Mutating a minibinder against a cyclophilin TM1367-like protein

The target is a cyclophilin TM1367-like domain-containing protein from Nitrososphaerota.

Target sequence: MANSGSFATSGVIFVSSGLDKYQNSLKTLYNLIIFKLNLSTNSVSRKQLILDIGGKVKLNCDLKRHLSPRTVGVIMRSLPLEGNSHLLGKNIVYFETNVDAGIEKARSEFKTGDIAFLPSTGNICFFVGNVQSAKTMALIGKFHGDVAELKNVKSGDVLSLYEDIT

Starting minibinder sequence: SKEEALKFIEIAKKVFPEVKEALPDGPESIKQVAPHIYHATYSDGALARVFVKGKRMVLKIKDKDGKPMTVRAIVLN

A model of the two together, with the target as the first chain:
Amino acid sequence: MANSGSFATSGVIFVSSGLDKYQNSLKTLYNLIIFKLNLSTNSVSRKQLILDIGGKVKLNCDLKRHLSPRTVGVIMRSLPLEGNSHLLGKNIVYFETNVDAGIEKARSEFKTGDIAFLPSTGNICFFVGNVQSAKTMALIGKFHGDVAELKNVKSGDVLSLYEDIT
Amino acid sequence: SKEEALKFIEIAKKVFPEVKEALPDGPESIKQVAPHIYHATYSDGALARVFVKGKRMVLKIKDKDGKPMTVRAIVLN
Repeated sequence: MANSGSFATSGVIFVSSGLDKYQNSLKTLYNLIIFKLNLSTNSVSRKQLILDIGGKVKLNCDLKRHLSPRTVGVIMRSLPLEGNSHLLGKNIVYFETNVDAGIEKARSEFKTGDIAFLPSTGNICFFVGNVQSAKTMALIGKFHGDVAELKNVKSGDVLSLYEDIT
Repeated sequence: SKEEALKFIEIAKKVFPEVKEALPDGPESIKQVAPHIYHATYSDGALARVFVKGKRMVLKIKDKDGKPMTVRAIVLN
């Protein structure tokens, strides 16, 4: 059946078929996918963001326009974003983006829970400890939750930043 | 996967007439730009960015005239 909402705005049921007739019945039931879909002609959403760590853990993030209005604006319009996780020293976890935002309100001191943007390489940086950075960055927001989930990311982990659409 | 992204585009076109009008038949090209993000380009200049991760799917469209629209989906089963 459809999702819990109306088909007119939010849901589709479809079935992908497979093999011979009785295997088809099992695979068809297995492949039934129900969606809740929403169309928007305005790309500006102002809900909380999610930092998805390796598909296993999700942390809540808030980007705050007053900190860096132009940079936050460009990043919000570029969501969803993702990349491979990288560590810089022991206190910075980041991923690279191709977001192009100029220098804005650059600073070099950051605290645990800060999110910053490094314009030279398009890095979105998550601070898991206090840092006096060699490079200046734009403070853009905060993340919440268990810092250890970020601190212990491993090679091959993908960081995804996206709007919460629940 | 690239197949999941193309399938989501086709579902969105079937569900929303606005999407069908914005995206002509089959993308001219589609490429993976990140583990879960795909960019599709269309012959008339329309663009689609698709995010497919777990139960979440996002399709961001810019039609040939630059008009934006976004389809967001969550798999419920």

All structures and binding effects described here are computed predictions, and none is an experimental finding.

The first variant carries the binder mutation K60M, which is predicted to be strongly affinity-reducing. In the starting design, K60 on strand 4 donates a hydrogen bond to the backbone of target L79. Methionine has a similar reach but cannot donate that bond, and the variant has no reliable bound pose. The lysine's amino group therefore seems important. The starting design remains the parent, meaning the best design so far, on which the next variant is built.

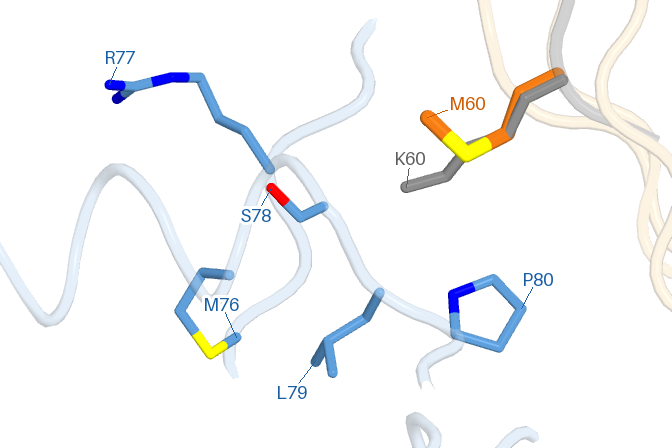
K60M is laid onto the parent's pose beside target M76 to P80, with the old side chain gray, the new one orange and target residues blue. Throughout, dashed lines are the polar contacts of just the one model drawn; the description keeps to bonds found in a majority of the models.

Consider next R49Q+V75I, which is predicted to hurt binding. Binder R49, on strand 3, hydrogen bonds to the backbone of target R77 and S78, while binder V75, on strand 5, rests against target I33 and F35. Glutamine is shorter than arginine and uncharged, so it may serve those backbone carbonyls less well, and isoleucine adds bulk to an existing contact. The variant's placement is uncertain, either mutation could be responsible, and neither is kept.

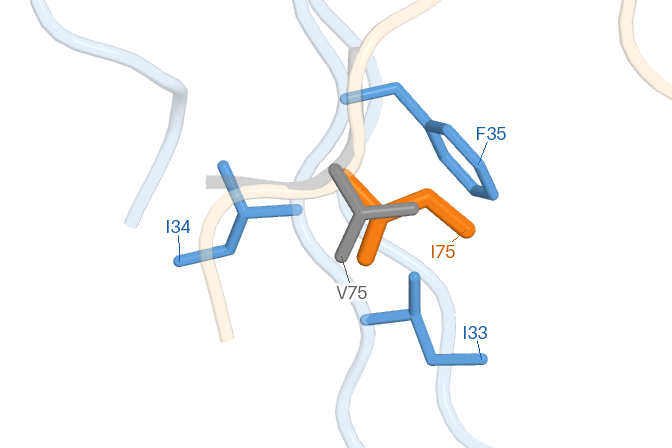
V75I is overlaid on the parent's pose near target I33, I34 and F35.

In mutant M57L+R72L, predicted binding is greatly diminished. Binder M57, on strand 4, touches target F35. Binder R72, on strand 5, pairs backbone to backbone with target N38, forms a salt bridge with target E163 and lies against target I165. Leucine replaces each long, flexible side chain with a shorter, branched one. With no dependable pose, the loss cannot be traced to the salt bridge or any other single contact. The parent stands.

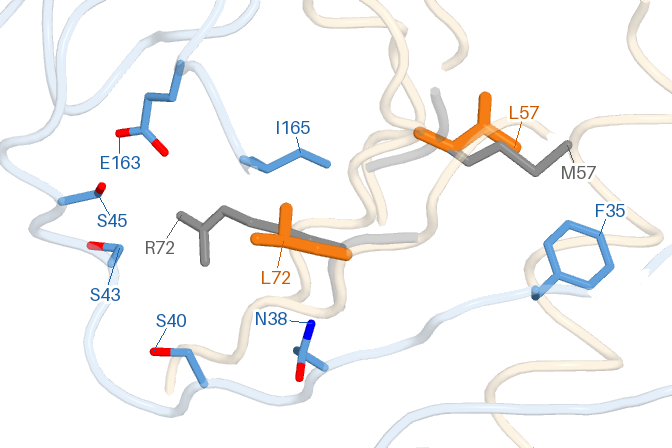
M57L+R72L is laid onto the parent's pose among target residues including F35, N38, E163 and I165.

The modelled grip of the E18D+K60I variant loosens sharply. Binder E18, on helix 2, leans on target L39, and aspartate keeps its charge with less reach. Isoleucine at binder position 60, like methionine, offers no side-chain donor to the backbone of target L79. No convincing complex emerges, and the pair is dropped. Since K60M alone is so damaging, loss of the lysine is the likelier cause.

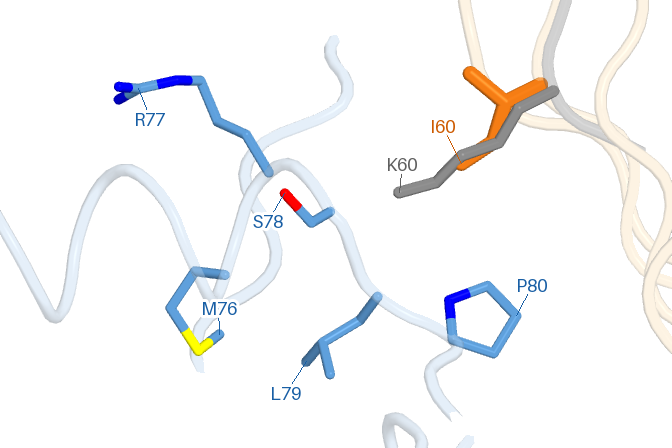
K60I is superimposed on the parent's pose beside target M76 to P80.

The predicted binding outcome for F8D+P35V, compared with the parent, is a wash. Binder F8, on helix 1, only grazes target L37, and aspartate there finds no steady partner. Binder P35 sits in a loop against target E82 and V158. Valine keeps the V158 contact and, having the backbone NH that proline lacks, hydrogen bonds to E82. The pose shifts, however, so that binder I11 and M57 leave target F35 and binder F16 leaves target N38. Gains and losses may cancel, and the parent is retained.

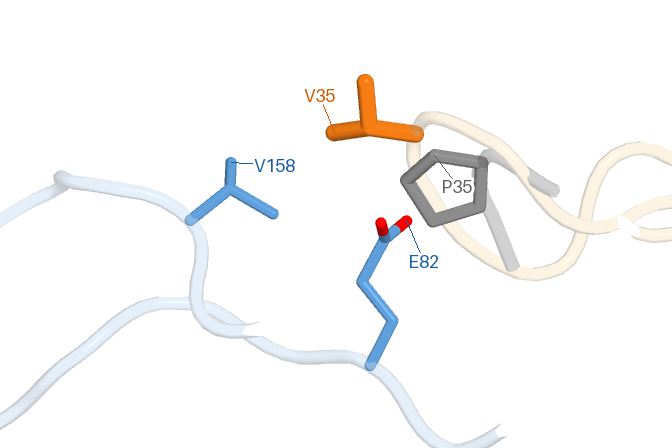
P35V is shown with target E82 and V158.

Here M69I+I74R keeps computed binding about steady. Both positions lie on strand 5, which slides along the target. Binder residue 69 moves from target L39 to K36, while binder residue 74 switches its backbone pairing from target K36 to I33 and loses target I165. Binder F16 follows, trading target L37 and N38 for I34, F35 and K36, and binder I11 loses target F35. The strand apparently can pair in more than one register, perhaps because backbone hydrogen bonds need no particular side chain. Neither mutation is carried forward.

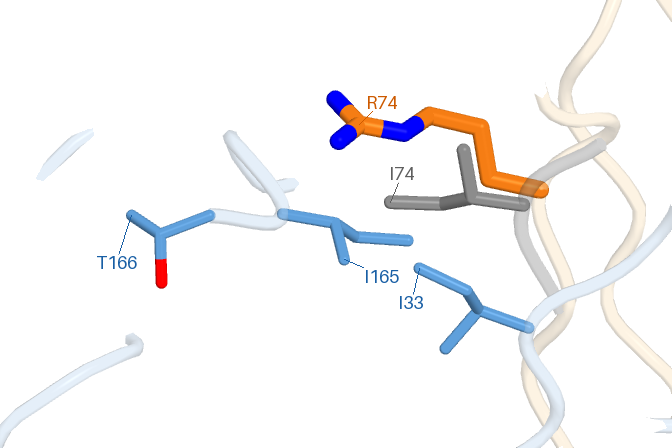
I74R is shown with target I33, I165 and T166, with the parent laid onto the new pose.

The single mutation P35A is predicted to be roughly affinity-neutral. Like valine, alanine lets the loop backbone hydrogen bond to target E82 while still touching target V158. Elsewhere, binder K7 and E10 reach target Y30, and binder I11 moves from target F35 to I34, but binder M57 and A73 lose target F35 and L37, respectively. The new backbone bond does not seem sufficient for a gain, and the parent is unchanged.

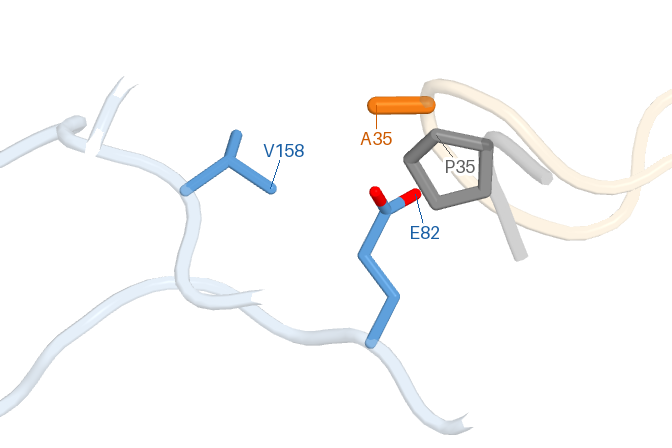
P35A appears beside target E82 and V158.

Turn now to R56K+M57L, which is expected to hurt binding. These neighbors on strand 4 lie against aromatic rings, binder R56 on target Y162 and binder M57 on target F35. The mutations look conservative, yet lysine lacks arginine's flat guanidinium group and leucine lacks methionine's sulfur, features that often suit aromatic partners. That explanation is tentative, because the variant cannot be placed reliably and the mutations come together. The pair is set aside.

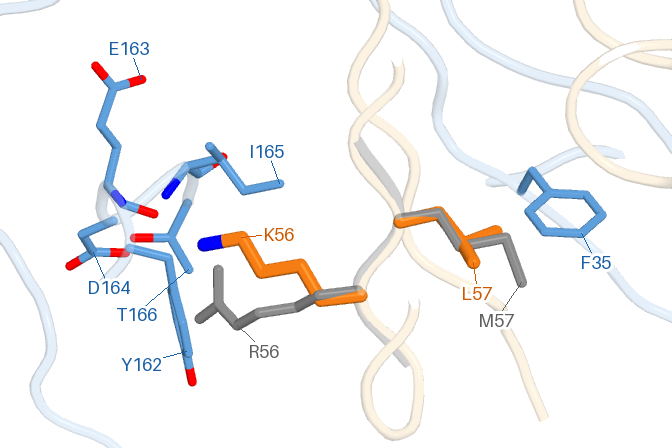
R56K+M57L is laid onto the parent's pose with target F35 and Y162 to T166.

In mutant E18D+H36R, modelled binding is severely diminished. E18D again shortens the side chain next to target L39. Binder H36, in a loop, nestles against target E82 and hydrogen bonds to it through both backbone and side chain. Arginine might seem a natural partner for a glutamate, but it may be too long to reproduce this close fit. No trustworthy pose is available to separate the effects, and the parent stays.

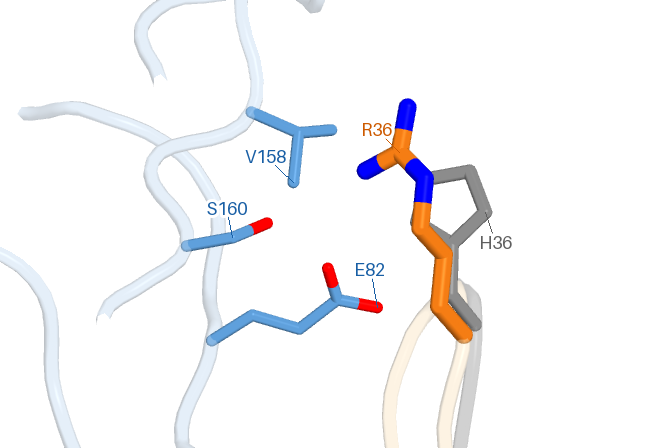
H36R is overlaid on the parent's pose near target E82, V158 and S160.

The predicted grip of the F51L+R72D variant tightens greatly. On strand 3, binder F51 touches target P80 and Y162, whereas leucine touches only P80. Binder D72 keeps its contact with target I165, but its backbone now pairs with target K36 instead of N38. In the shifted pose, binder F8, V15 and F16 gather on target F35, while binder M57 leaves that ring and F16 leaves target N38 and L39.

The new hydrophobic cluster may account for the gain. The local contacts do not, since the salt bridge to target E163 gives way to an approach of like charges. Neither mutation can be credited alone, and F51L+R72D becomes the parent.

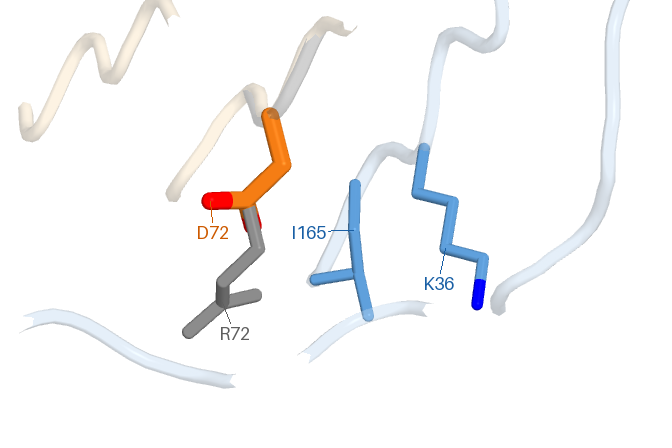
R72D is shown with target K36 and I165, with the earlier binder laid onto the new pose.

Against this new parent, the computed binding outcome for P35K+K53N is a large loss. Lysine at binder position 35 makes the backbone hydrogen bond to target E82 but gives up proline's packing on E82 and V158. Binder K53, on strand 3, lies against target D52 and S160, forming a salt bridge with the first and a hydrogen bond with the second. The shorter, neutral asparagine manages only a hydrogen bond to D52, and the pose shifts. Loss of this polar network is a plausible cause, and the variant is discarded.

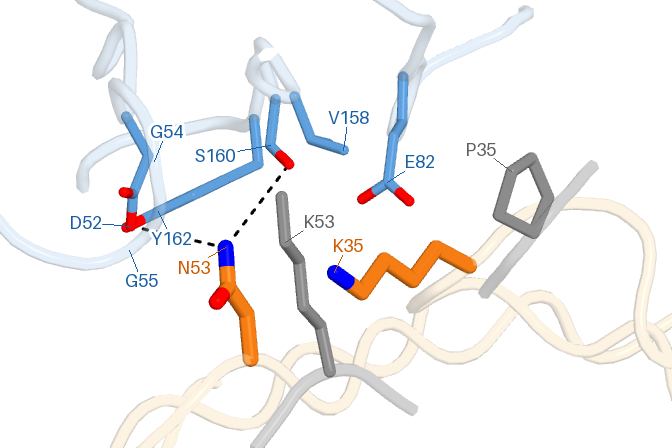
P35K+K53N is shown among target residues including D52, E82, V158 and S160.

Here F16M+K60E lowers predicted binding drastically. In the parent, binder loop residue F16 sits against target I13, F35 and L37, and binder K60 hydrogen bonds to the backbone of target M76 and L79. Methionine stays hydrophobic but lacks the broad ring, while glutamate brings a negative charge toward carbonyl oxygens that need a donor. The bound arrangement is uncertain. The result fits the other K60 replacements, although F16M may contribute, and neither mutation is kept.

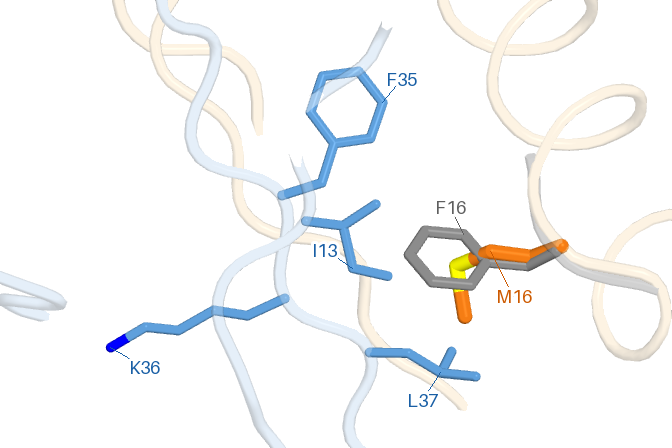
F16M is superimposed on the parent's pose beside target I13, F35, K36 and L37.

The pair H36N+K53Y is predicted to be strongly affinity-reducing. Asparagine can donate hydrogen bonds but may not match the fit of binder H36 against target E82. Tyrosine is bulky and neutral, so it cannot replace the salt bridge from binder K53 to target D52. The variant settles into no reliable pose, leaving each mutation's share unknown, and the parent stands.

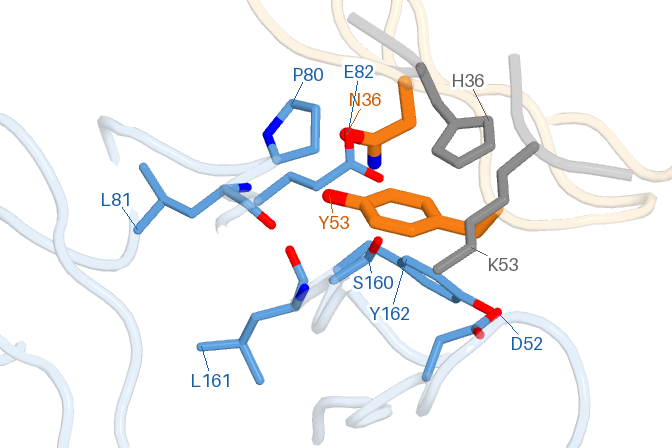
H36N+K53Y is laid onto the parent's pose with target residues including D52, E82, S160 and Y162.

Now take V71A+I74E, which is predicted to help binding. On strand 5, binder V71 presses on target F35, whereas alanine only brushes target N38, L39 and I165. Binder residue 74 loses its contact with target I165 and moves its backbone pairing from target I34 to K36, its partner in the starting design. Binder F8, V15 and F16 leave target F35, with V15 reaching target L37 and F16 regaining target N38 and L39.

The cluster on target F35 is thus dispensable. The smaller alanine may ease the strand into this register, and glutamate may suit the nearby positive charge of target K36, though no salt bridge is seen. The mutations are carried forward together in the new parent.

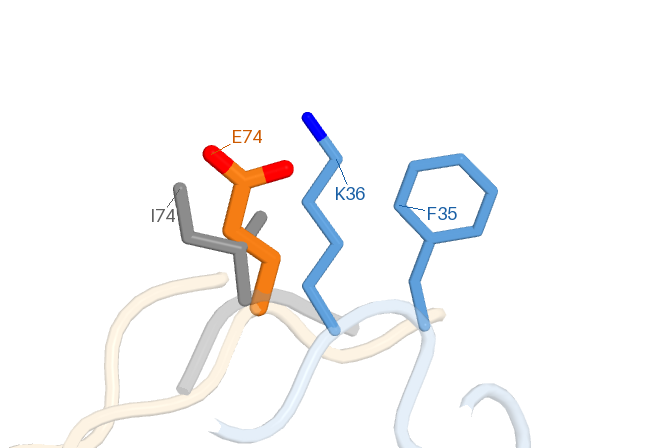
I74E is shown with target F35 and K36, with the earlier binder laid onto the new pose.

In mutant R49Q+A71V, expected binding is greatly diminished. Binder R49 hydrogen bonds to the backbone of target R77 and rests on target S78, contacts that glutamine may be too short to keep. A71V restores a branched side chain where alanine scarcely meets the target. Both variants containing R49Q fare worse and lack a dependable pose, which casts suspicion on that mutation without isolating it. The parent is retained.

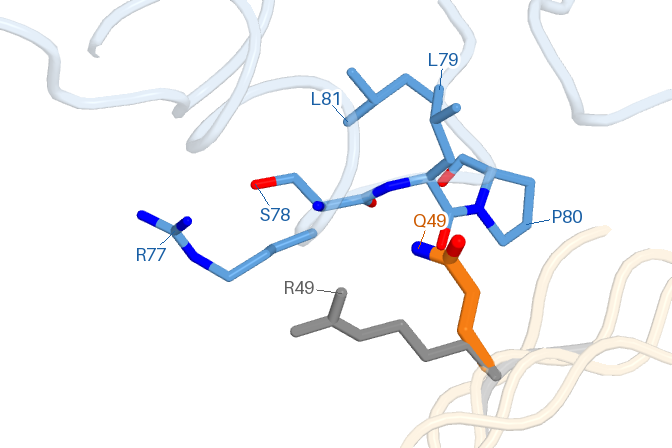
R49Q is overlaid on the parent's pose beside target R77 to L81.

The modelled grip of the K53N variant loosens sharply. In this parent, binder K53 forms a salt bridge with target D52 and hydrogen bonds to target S160 and to the backbone of target D52 and V158. With asparagine, no convincing complex is found. This time the loss belongs to one mutation, suggesting that the site needs lysine's combination of length and positive charge. K53 stays.

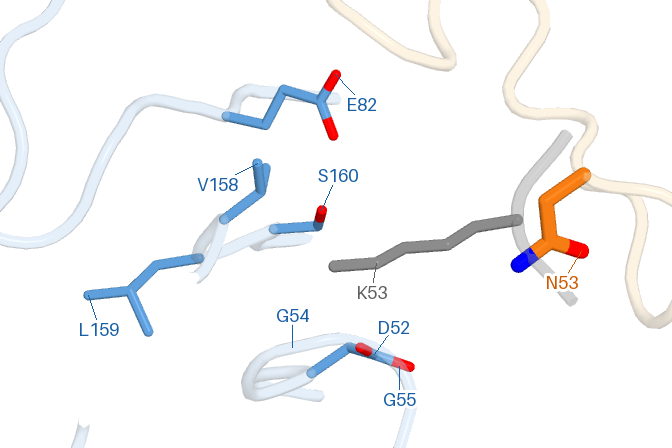
K53N is laid onto the parent's pose among target residues including D52, V158 and S160.

The predicted binding outcome for P35K alone, compared with the parent, is a gain. Proline's packing on target E82 gives way to a backbone hydrogen bond. Binder K7 gains target L29, binder I11 gains target V15, and binder D72 no longer sits near the like charge of target D164, although binder V75 loses target I33.

Valine and alanine make the same backbone bond without a net benefit in the starting design, so the gain may reflect these distant adjustments, the added charge or the different parent. The lysine side chain has no contact that explains it. Together with K53N alone, this result points to K53N as the likely cause of the P35K+K53N loss. P35K is kept.

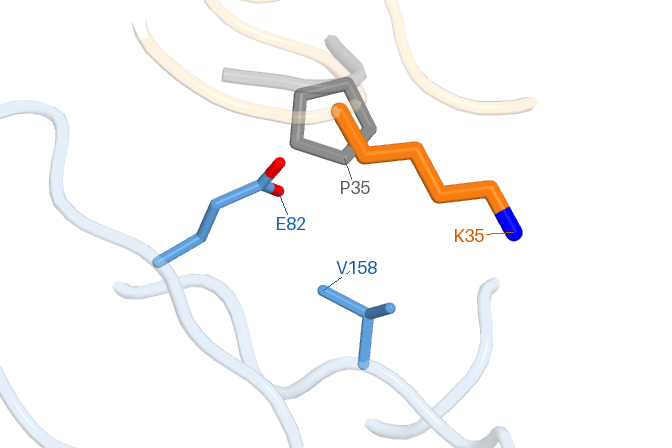
P35K is shown next to target E82 and V158.

The best design overall is P35K+F51L+V71A+R72D+I74E. It is predicted to bind far better than the starting design, and its interface is modelled with confidence.

Final sequence: SKEEALKFIEIAKKVFPEVKEALPDGPESIKQVAKHIYHATYSDGALARVLVKGKRMVLKIKDKDGKPMTADAEVLN

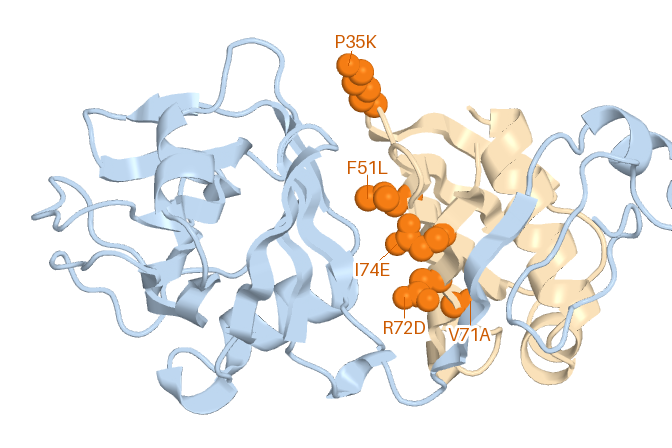
The final complex is shown with the target pale blue, the binder pale orange and the side chains that differ from the start as orange spheres.

The predictions favor a binder whose strand 5 pairs with the target backbone, from binder T70 at target S40, through binder D72 and E74, to binder L76 at target I33. Beside it, hydrophobic binder residues F8, I11, V15 and F16 cover a surface that includes target I34, L37 and L39. Leucine at binder position 51 with aspartate at 72, and alanine at 71 with glutamate at 74, are favored as pairs. Because this strand can change register, mutations on it are best judged across the whole interface.

The predictions also favor long, positively charged donors: binder K53 for target D52 and S160, binder K60 for the backbone of target M76 and a salt bridge with target E163, and, less certainly, binder R49 for the backbone of target R77 and S78. Facing target E82, they favor histidine at binder position 36 and, in the final background, lysine at 35. The clearest changes to avoid are neutral or acidic replacements of binder K60 and neutral replacements of K53. Changes to binder H36, R49, R56 or M57, like E18D and F16M, also accompany weaker predicted binding, though only in paired mutations.